The target is a WG repeat-containing protein from Bacteroidales.

Target sequence: MLFAVEKNGLYGYTNIKGDTVIACIYPLVYTDTISQIGFVADNEGKIRCIDHCGKFLFYVYPYDNGPDYPSDGLFRIMDENGLIGYADTLGHVVITPRFKFGFPSKDGVAKVTNEGVLRIDSTSFDPHECWVSERWYTIRTKP

Starting binder sequence: SERMRRFIEELFERYGNFRGVYKILKELLASKEGGITEEEFLELLKLAREEVLKRWKRRRRRQ

Computed backbone of the complex, before any changes:
Amino acid sequence: MLFAVEKNGLYGYTNIKGDTVIACIYPLVYTDTISQIGFVADNEGKIRCIDHCGKFLFYVYPYDNGPDYPSDGLFRIMDENGLIGYADTLGHVVITPRFKFGFPSKDGVAKVTNEGVLRIDSTSFDPHECWVSERWYTIRTKP
Amino acid sequence: SERMRRFIEELFERYGNFRGVYKILKELLASKEGGITEEEFLELLKLAREEVLKRWKRRRRRQ
């Protein structure tokens, strides 16, 4: 069990004895206590998933100003190129990043695509991004 | 301060996420003219962290 601590405006993690296990190098941590995995923002502001040793596992899809919420016990992850995959809440990759766009898993499936464009919907006071593709398909996310 | 908090709120309205806001704060810290001090940067970063965590608790599905 690791606990978030701050030093000079940056965050890291200590064990229950107070020993620093993960150096204070993160401008933002989303996870207050780490048992298996935690979510942090790196120096570029990208969301990283790290394990209890501070090892980088993968990037996390950003949803609504933070790490993606689990749906169906899975959350969306990304590689360095922004391709989308899925991991479980223990940090195991279930589907390696490979899709250009992908929706949260629901009822054992996810709607994904290998192509398309990002479009900005600016018709409201809260502009948001929409994925547009002519080739959506469904994959299984559960056995 | 209240002025700094309001500034952070405006940055989030403009840039939409922590990544964009953090980039702006780093640019302001590095600016030779009209930038911010290291002390101001740390306070603004603290406020940005508070704001993003508050916004993260408010959920919307937009995919």
């Amino acid at each position: 069990m690791l606990f978030a601590v701050e030093k000079n405006g940056l965050y890291g993690y200590t064990n229950i004895k107070g020993d620093t296990v993960i150096a204070c190098i993160y401008p933002l941590v989303y996870t207050d206590t780490i048992s298996q995995i935690g979510f942090v923002a790196d120096n570029e502001g990208k969301i990283r998933c790290i394990d209890h040793c501070g090892k980088f596992l993968f990037y996390v899809y950003p949803y609504d100003n933070g790490p993606d919420y689990p749906s169906d016990g899975l959350f969306r992850i990304m590689d360095e190129n922004g391709l989308i995959g899925y991991a479980d809440t223990l940090g195991h990759v279930v589907i390696t990043p490979r899709f250009k766009f992908g929706f949260p898993s629901k009822d054992g499936v996810a709607k994904v695509t290998n192509e398309g464009v990002l479009r900005i919907d600016s018709t409201s006071f809260d502009p948001h991004e929409c994925w547009v593709s002519e080739r959506w398909y469904t994959i299984r996310t559960k056995p | 301060s209240e002025r700094m908090r309001r500034f952070i709120e405006e940055l989030f309205e403009r840039y939409g996420n922590f990544r964009g806001v953090y980039k702006i704060l780093k640019e302001l810290l590095a600016s030779k003219e009209g930038g911010i001090t290291e002390e101001e940067f740390l306070e603004l970063l603290k406020l940005a962290r508070e704001e993003v965590l508050k916004r993260w608790k408010r959920r919307r599905r937009r995919q």

All structures here are computed, and the effects on binding are estimates drawn from them that no experiment has tested.

## Variant 1: N17D and W56Y

Binder N17, in helix 2, only grazes target N65. W56, in helix 3, lies against target Y30, N65, G66, P67 and Y69 and hydrogen-bonds to the P67 backbone. Together the swaps are predicted to be advantageous, and this variant becomes the parent. D17 has no steady target contact, while Y56 keeps only Y30 and P67. The reach of tryptophan thus seems dispensable, although neither swap can be credited separately.

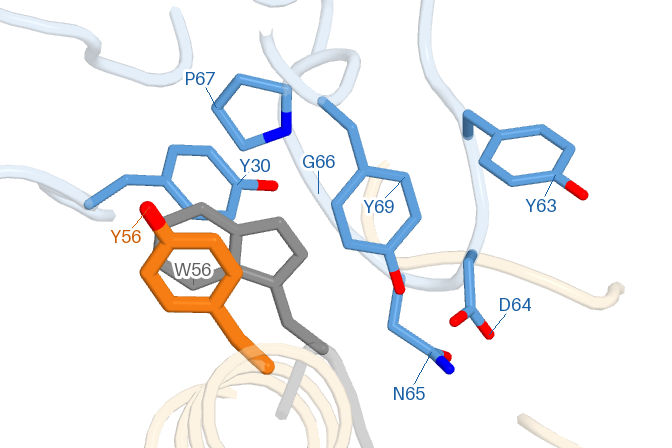
W56Y beside target Y30, N65, P67 and Y69, with the old side chain gray, the new one orange and target residues blue. The close-ups each come from a single predicted structure, whose polar contacts are dashed; some don't hold up in repeat predictions, and the text doesn't count them.

## Variant 2: R49K

R49, in binder helix 3, hydrogen-bonds to target Y11 and rests against Y11 and L28. The lysine variant scores below the parent, which is kept. K49 bonds to the backbone of target G9 and P27 and touches P27 and L28, but leaves Y11. Binder F18 also loses target P27, and binder Y22 its bond to target N43. Since the charge is conserved, arginine's broad guanidinium group probably matters for engaging Y11.

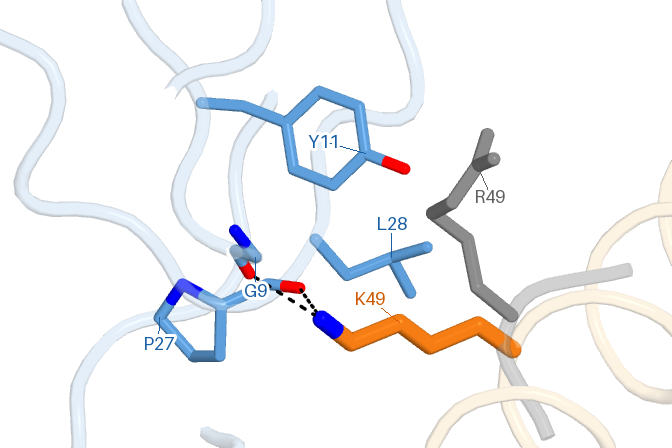
R49K with target G9, Y11, P27 and L28.

## Variant 3: K26M and L53A

Binder K26, in helix 2, hydrogen-bonds to the backbone of target N43, and L53, in helix 3, sits against target L28 and Y30. This pair comes out far behind in the prediction and is dropped. Neither new residue holds a steady contact. Binder R59 gains a bond to target Y69, but binder Y22 and Y56 lose their bond to target N43 and contact with Y30, respectively. Removing either the hydrogen-bond donor or the hydrophobic bulk could explain the loss.

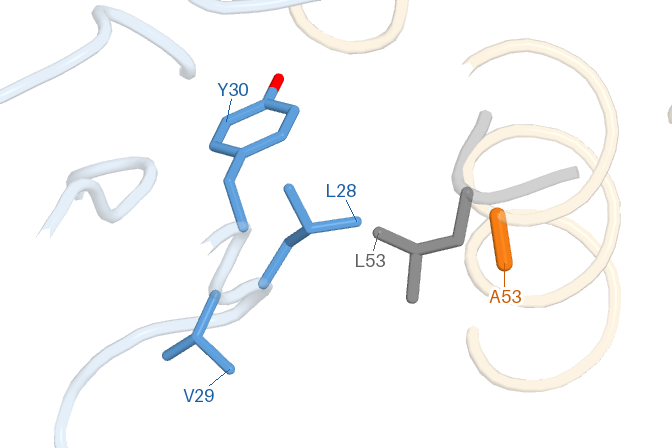
L53A with target L28, V29 and Y30.

## Variant 4: R19L

From helix 2, binder R19 lies along target G45 and K46. Leucine is predicted to be severely damaging and is not retained. The model cannot place this binder with confidence, so no new contacts can be read. A shorter, branched, nonpolar side chain may be a poor substitute for arginine's flexible stem and polar tip.

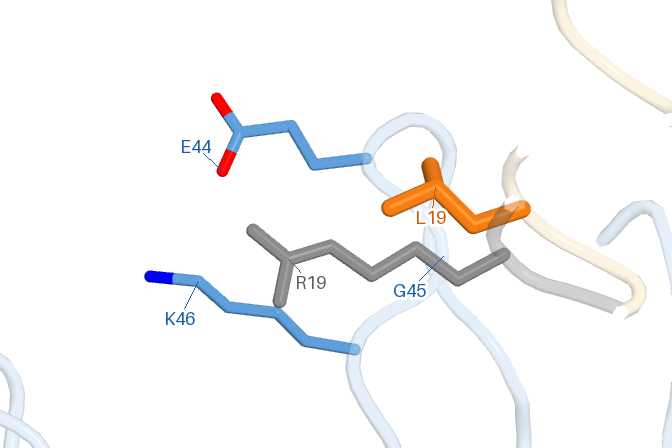
R19L with target E44, G45 and K46.

## Variant 5: L42I and V52R

Both swaps fall in binder helix 3, where L42 brushes target N8 and V52 touches target L28. The variant scores far below the parent and is set aside. Its binding position is uncertain. Forcing a long, charged arginine against a leucine is a plausible cause, but L42I may contribute.

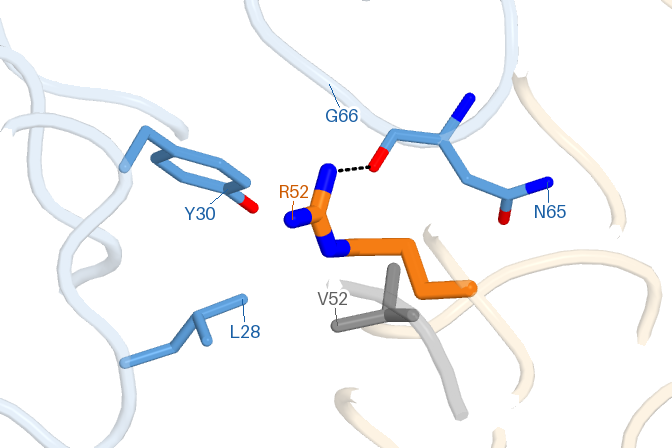
V52R with target L28, Y30, N65 and G66.

## Variant 6: V52I and R59E

Binder V52 rests on target L28. R59, in the binder's terminal loop, hydrogen-bonds to the backbone of target Y63, D64 and P67 and lies against D64, G66 and Y69. The combination is expected to hurt, so the parent stands. I52 keeps L28 and adds target N65, and binder R60 reaches target Y69. E59, however, gives up the backbone bonds and brings a negative charge near target D64, making it the likelier culprit.

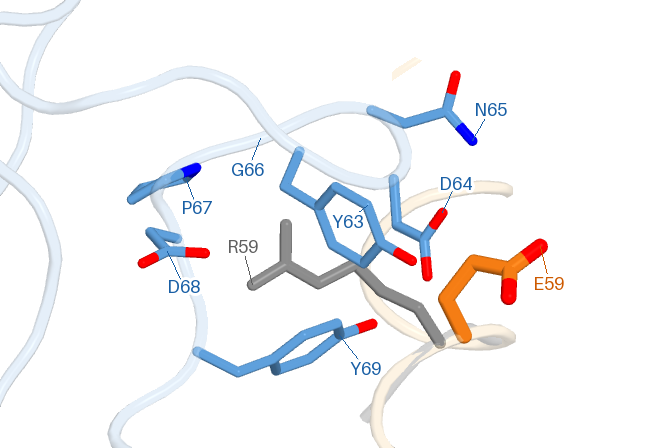
R59E with target Y63, D64, G66, P67 and Y69.

## Variant 7: Y22W and L42T

Binder Y22, in helix 2, contacts target P27 and N43 and hydrogen-bonds to the latter, whereas binder L42 scarcely reaches target N8. The prediction puts this variant far behind, and it is discarded. W22 keeps both neighbors but bonds to the N43 backbone instead, and T42 has no steady contact. These modest shifts do not explain so large a loss.

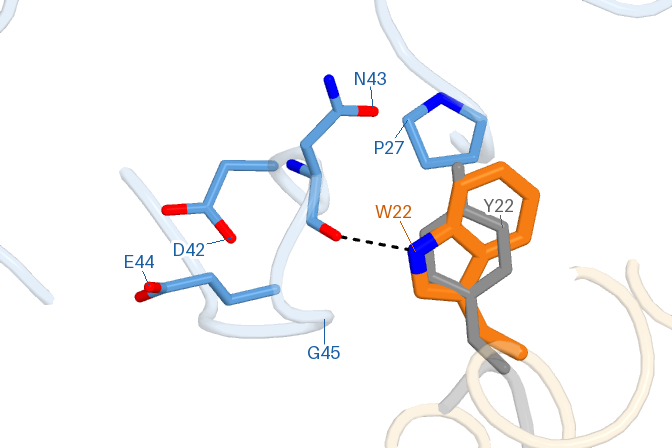
Y22W with target P27, D42, N43 and E44.

## Variant 8: F18Y

F18, in binder helix 2, covers the nonpolar target residues P27, L28 and A41. Adding a hydroxyl is predicted to be damaging, so phenylalanine stays. Y18 keeps L28 and A41 but trades P27 for G45. Binder Y22 also leaves target P27 and shifts its bond to the N43 backbone, which binder K26 releases. New contacts of binder R49 with target P27, and of binder R60 with target D32 through a salt bridge, do not compensate. The hydroxyl probably unsettles helix 2 on this hydrophobic patch.

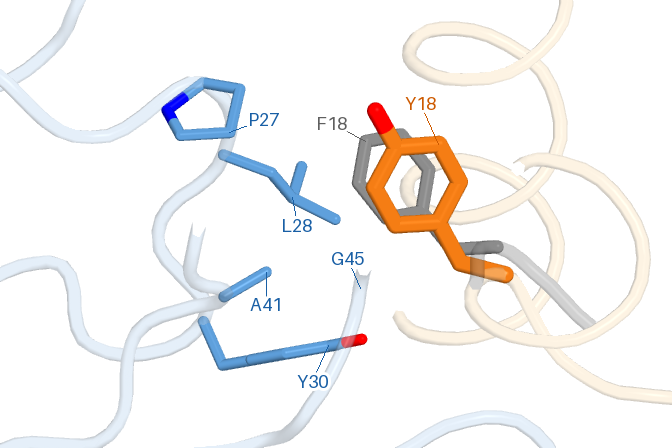
F18Y with target P27, L28, A41 and G45.

## Variant 9: R19N

Binder R19, which runs alongside target G45 and K46, is swapped for a short polar residue. The result scores far below the parent and is not carried forward. N19 reaches only G45, and binder Y22 loses its bond to target N43. Taken with R19L, this suggests that neither polarity nor hydrophobicity can replace arginine's length, though its charge may also count.

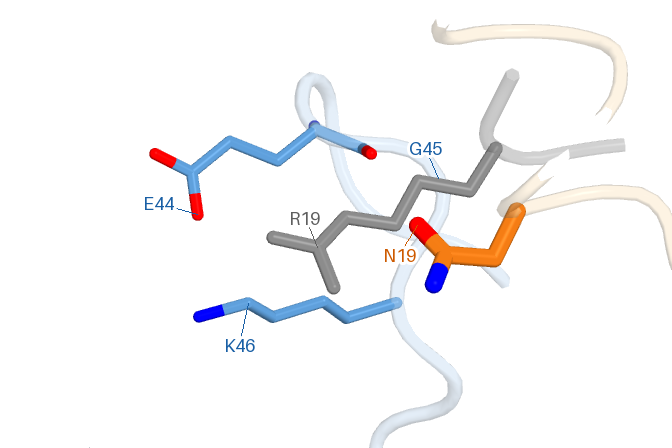
R19N with target E44, G45 and K46.

## Variant 10: Y56L and R59Y

Binder Y56 touches target Y30 and P67, while R59 bonds to the backbone of the target loop spanning Y63 to P67. These swaps are expected to hurt greatly, leaving the parent in place. L56 touches only target N65 and Y59 only target D64, and binder L53 slips off target L28. The lost backbone bonds and the lost Y30 contact are both plausible causes.

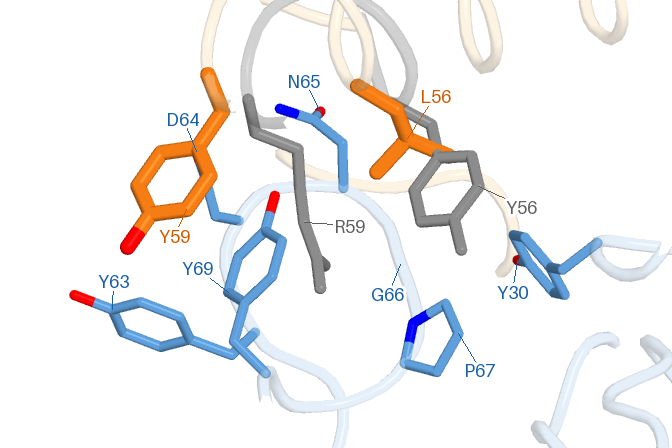
Y56L and R59Y with target Y30, D64, N65, P67 and Y69.

## Variant 11: L53N and R59T

In the parent, L53 meets target L28 and Y30, and R59 hydrogen-bonds along the target loop around D64. The variant comes out behind in the prediction and is not adopted. N53 makes no steady contact, and T59 retains only D64. Binder Y56 loses target Y30, although binder R60 picks up target Y69. Asparagine probably suits the hydrophobic surface poorly, and threonine seems too short to bridge the loop, but their effects cannot be separated.

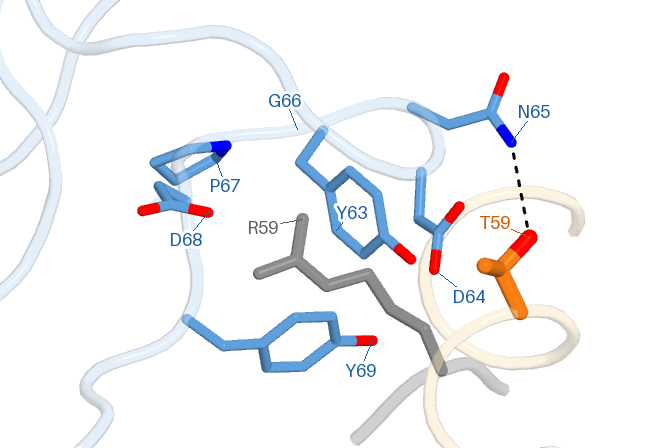
R59T with target Y63, D64, P67 and Y69.

## Variant 12: K26Y

Binder K26 donates a hydrogen bond to the backbone of target N43. With tyrosine here, the design scores below the parent, so lysine remains. Y26 finds no steady partner. Binder Y22 gains target E44 but loses its bond to N43, and binder F18 leaves target P27. The Y22 bond also disappeared alongside K26M, suggesting that lysine helps hold helix 2 in register.

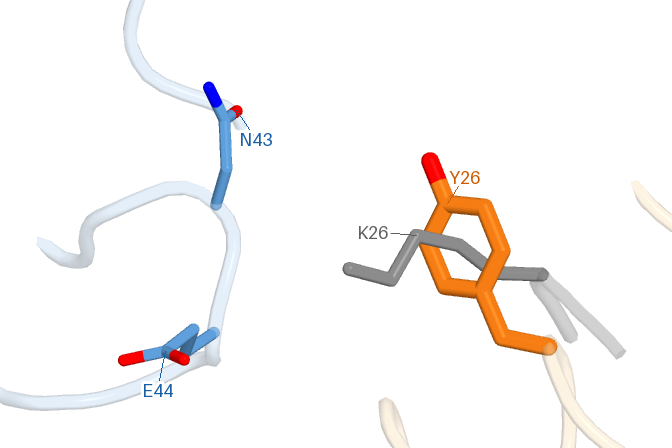
K26Y with target N43 and E44.

## Variant 13: R49Y and R59V

Binder R49 engages target Y11 and L28, and R59 grips the target loop around D64. Replacing both is predicted to be highly damaging, and the parent is unchanged. No reliable binding arrangement emerges. Removing hydrogen-bonding anchors from separate parts of the site may leave too little to orient the binder.

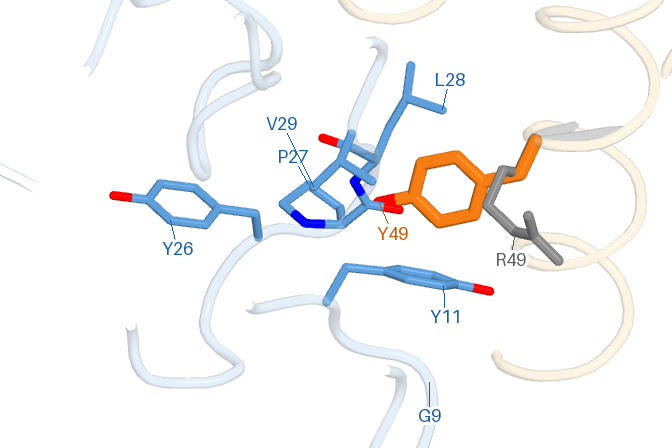
R49Y overlaid on the parent's pose, with target G9, Y11, P27 and L28.

## Variant 14: Y56V

The ring of binder Y56 lies against target Y30 and P67. Valine is expected to help, and this variant becomes the parent. V56 keeps Y30 and exchanges P67 for N65, while binder R59 gains contact with target Y63. A compact side chain that still reaches Y30 may let the neighboring binder loop settle more closely. Leucine missed Y30, though that variant also lacked R59.

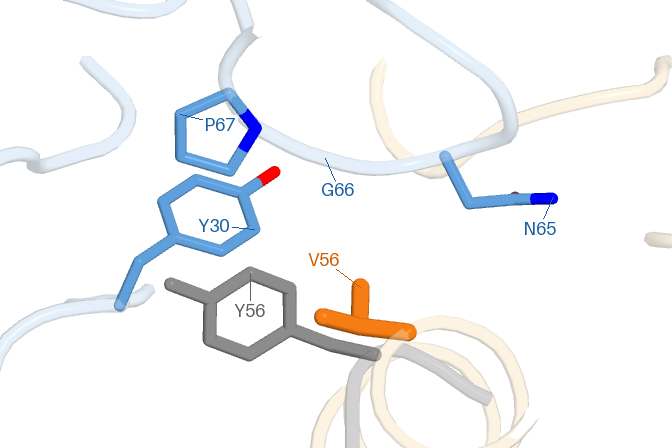
Y56V with target Y30, N65, G66 and P67.

## Variant 15: R19I and V56T

Binder R19 lies along target G45 and K46, despite sharing the lysine's positive charge, and V56 touches target Y30 and N65. The variant falls far behind the new parent in the prediction and is dropped. Its placement on the target is unresolved. Given the earlier swaps at position 19, R19I could suffice to explain this, so the effect of threonine at 56 remains unknown.

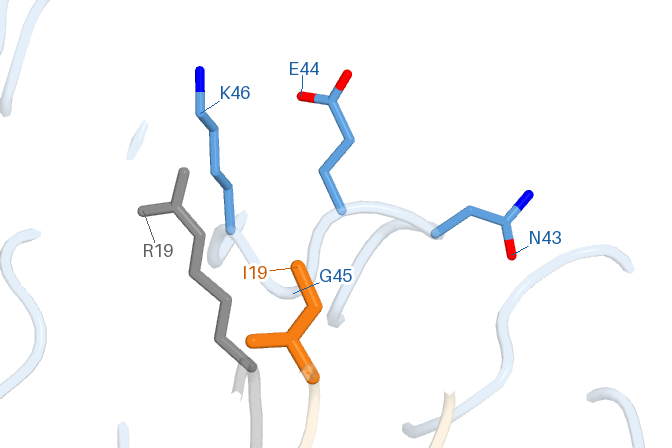
R19I with target N43, E44, G45 and K46.

## Variant 16: Y22T

Binder Y22 spans target P27 and N43, hydrogen-bonding to N43. Threonine scores far below the parent and is not kept. The model yields no dependable pose. Threonine also carries a hydroxyl, but probably lacks the reach to form that bond and the ring surface to cover P27.

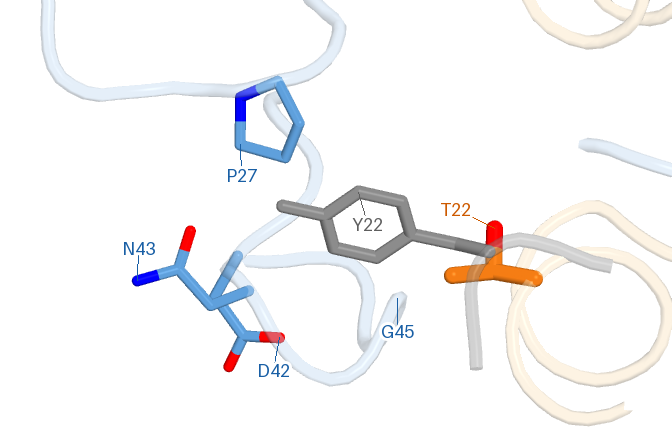
Y22T with target P27, D42, N43 and G45.

## Variant 17: L45P

L45, within binder helix 3, makes only glancing contact with target G9 and P27. Proline is expected to hurt severely, so the parent is retained. The binder can no longer be positioned with confidence. Proline lacks the backbone hydrogen that a helix needs, so it probably distorts the segment carrying R49, V52 and L53.

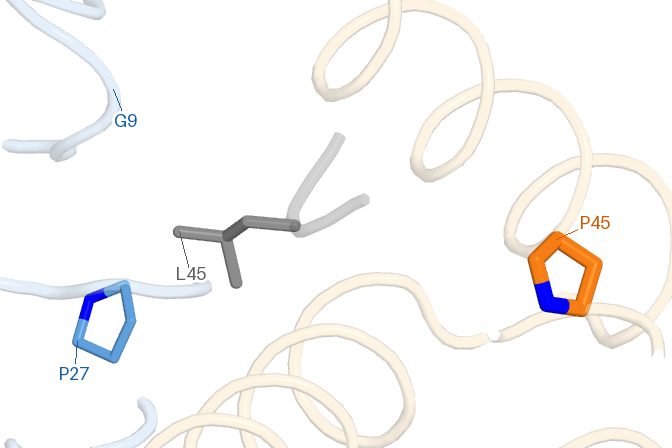
L45P overlaid on the parent's pose, with target G9 and P27.

## The resulting design

The best design is variant 14, which differs from the start by N17D and W56V. It scores far above the starting binder, and its interface is predicted with confidence.

Final binder sequence: SERMRRFIEELFERYGDFRGVYKILKELLASKEGGITEEEFLELLKLAREEVLKRVKRRRRRQ

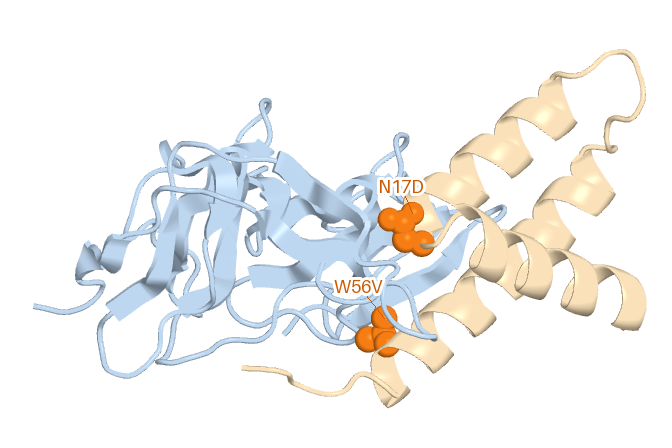
The final complex, with the target pale blue, the binder pale orange and the changed side chains, D17 and V56, as orange spheres.

## What the predictions favor

On binder helix 2, the predictions favor phenylalanine at 18 over target P27, L28 and A41, and the long arginine at 19 along target G45 and K46. Tyrosine at 22 and lysine at 26 supply hydrogen bonds to target N43.

On helix 3, they favor arginine at 49 against target Y11, nonpolar residues at 52 and 53 against target L28, and a compact valine at 56 beside target Y30 and N65. In the terminal loop, arginine at 59 offers hydrogen bonds to the backbone of target Y63, G66 and P67. The evidence for positions 52, 53 and 59 comes only from paired swaps, and the contribution of D17 is unresolved.

The predictions argue against a hydroxyl on the ring at 18, shorter side chains at 19 or 22, tyrosine at 26, lysine at 49 and proline within helix 3. More tentatively, they disfavor a charged residue facing target L28 from position 52 and an acidic one near target D64.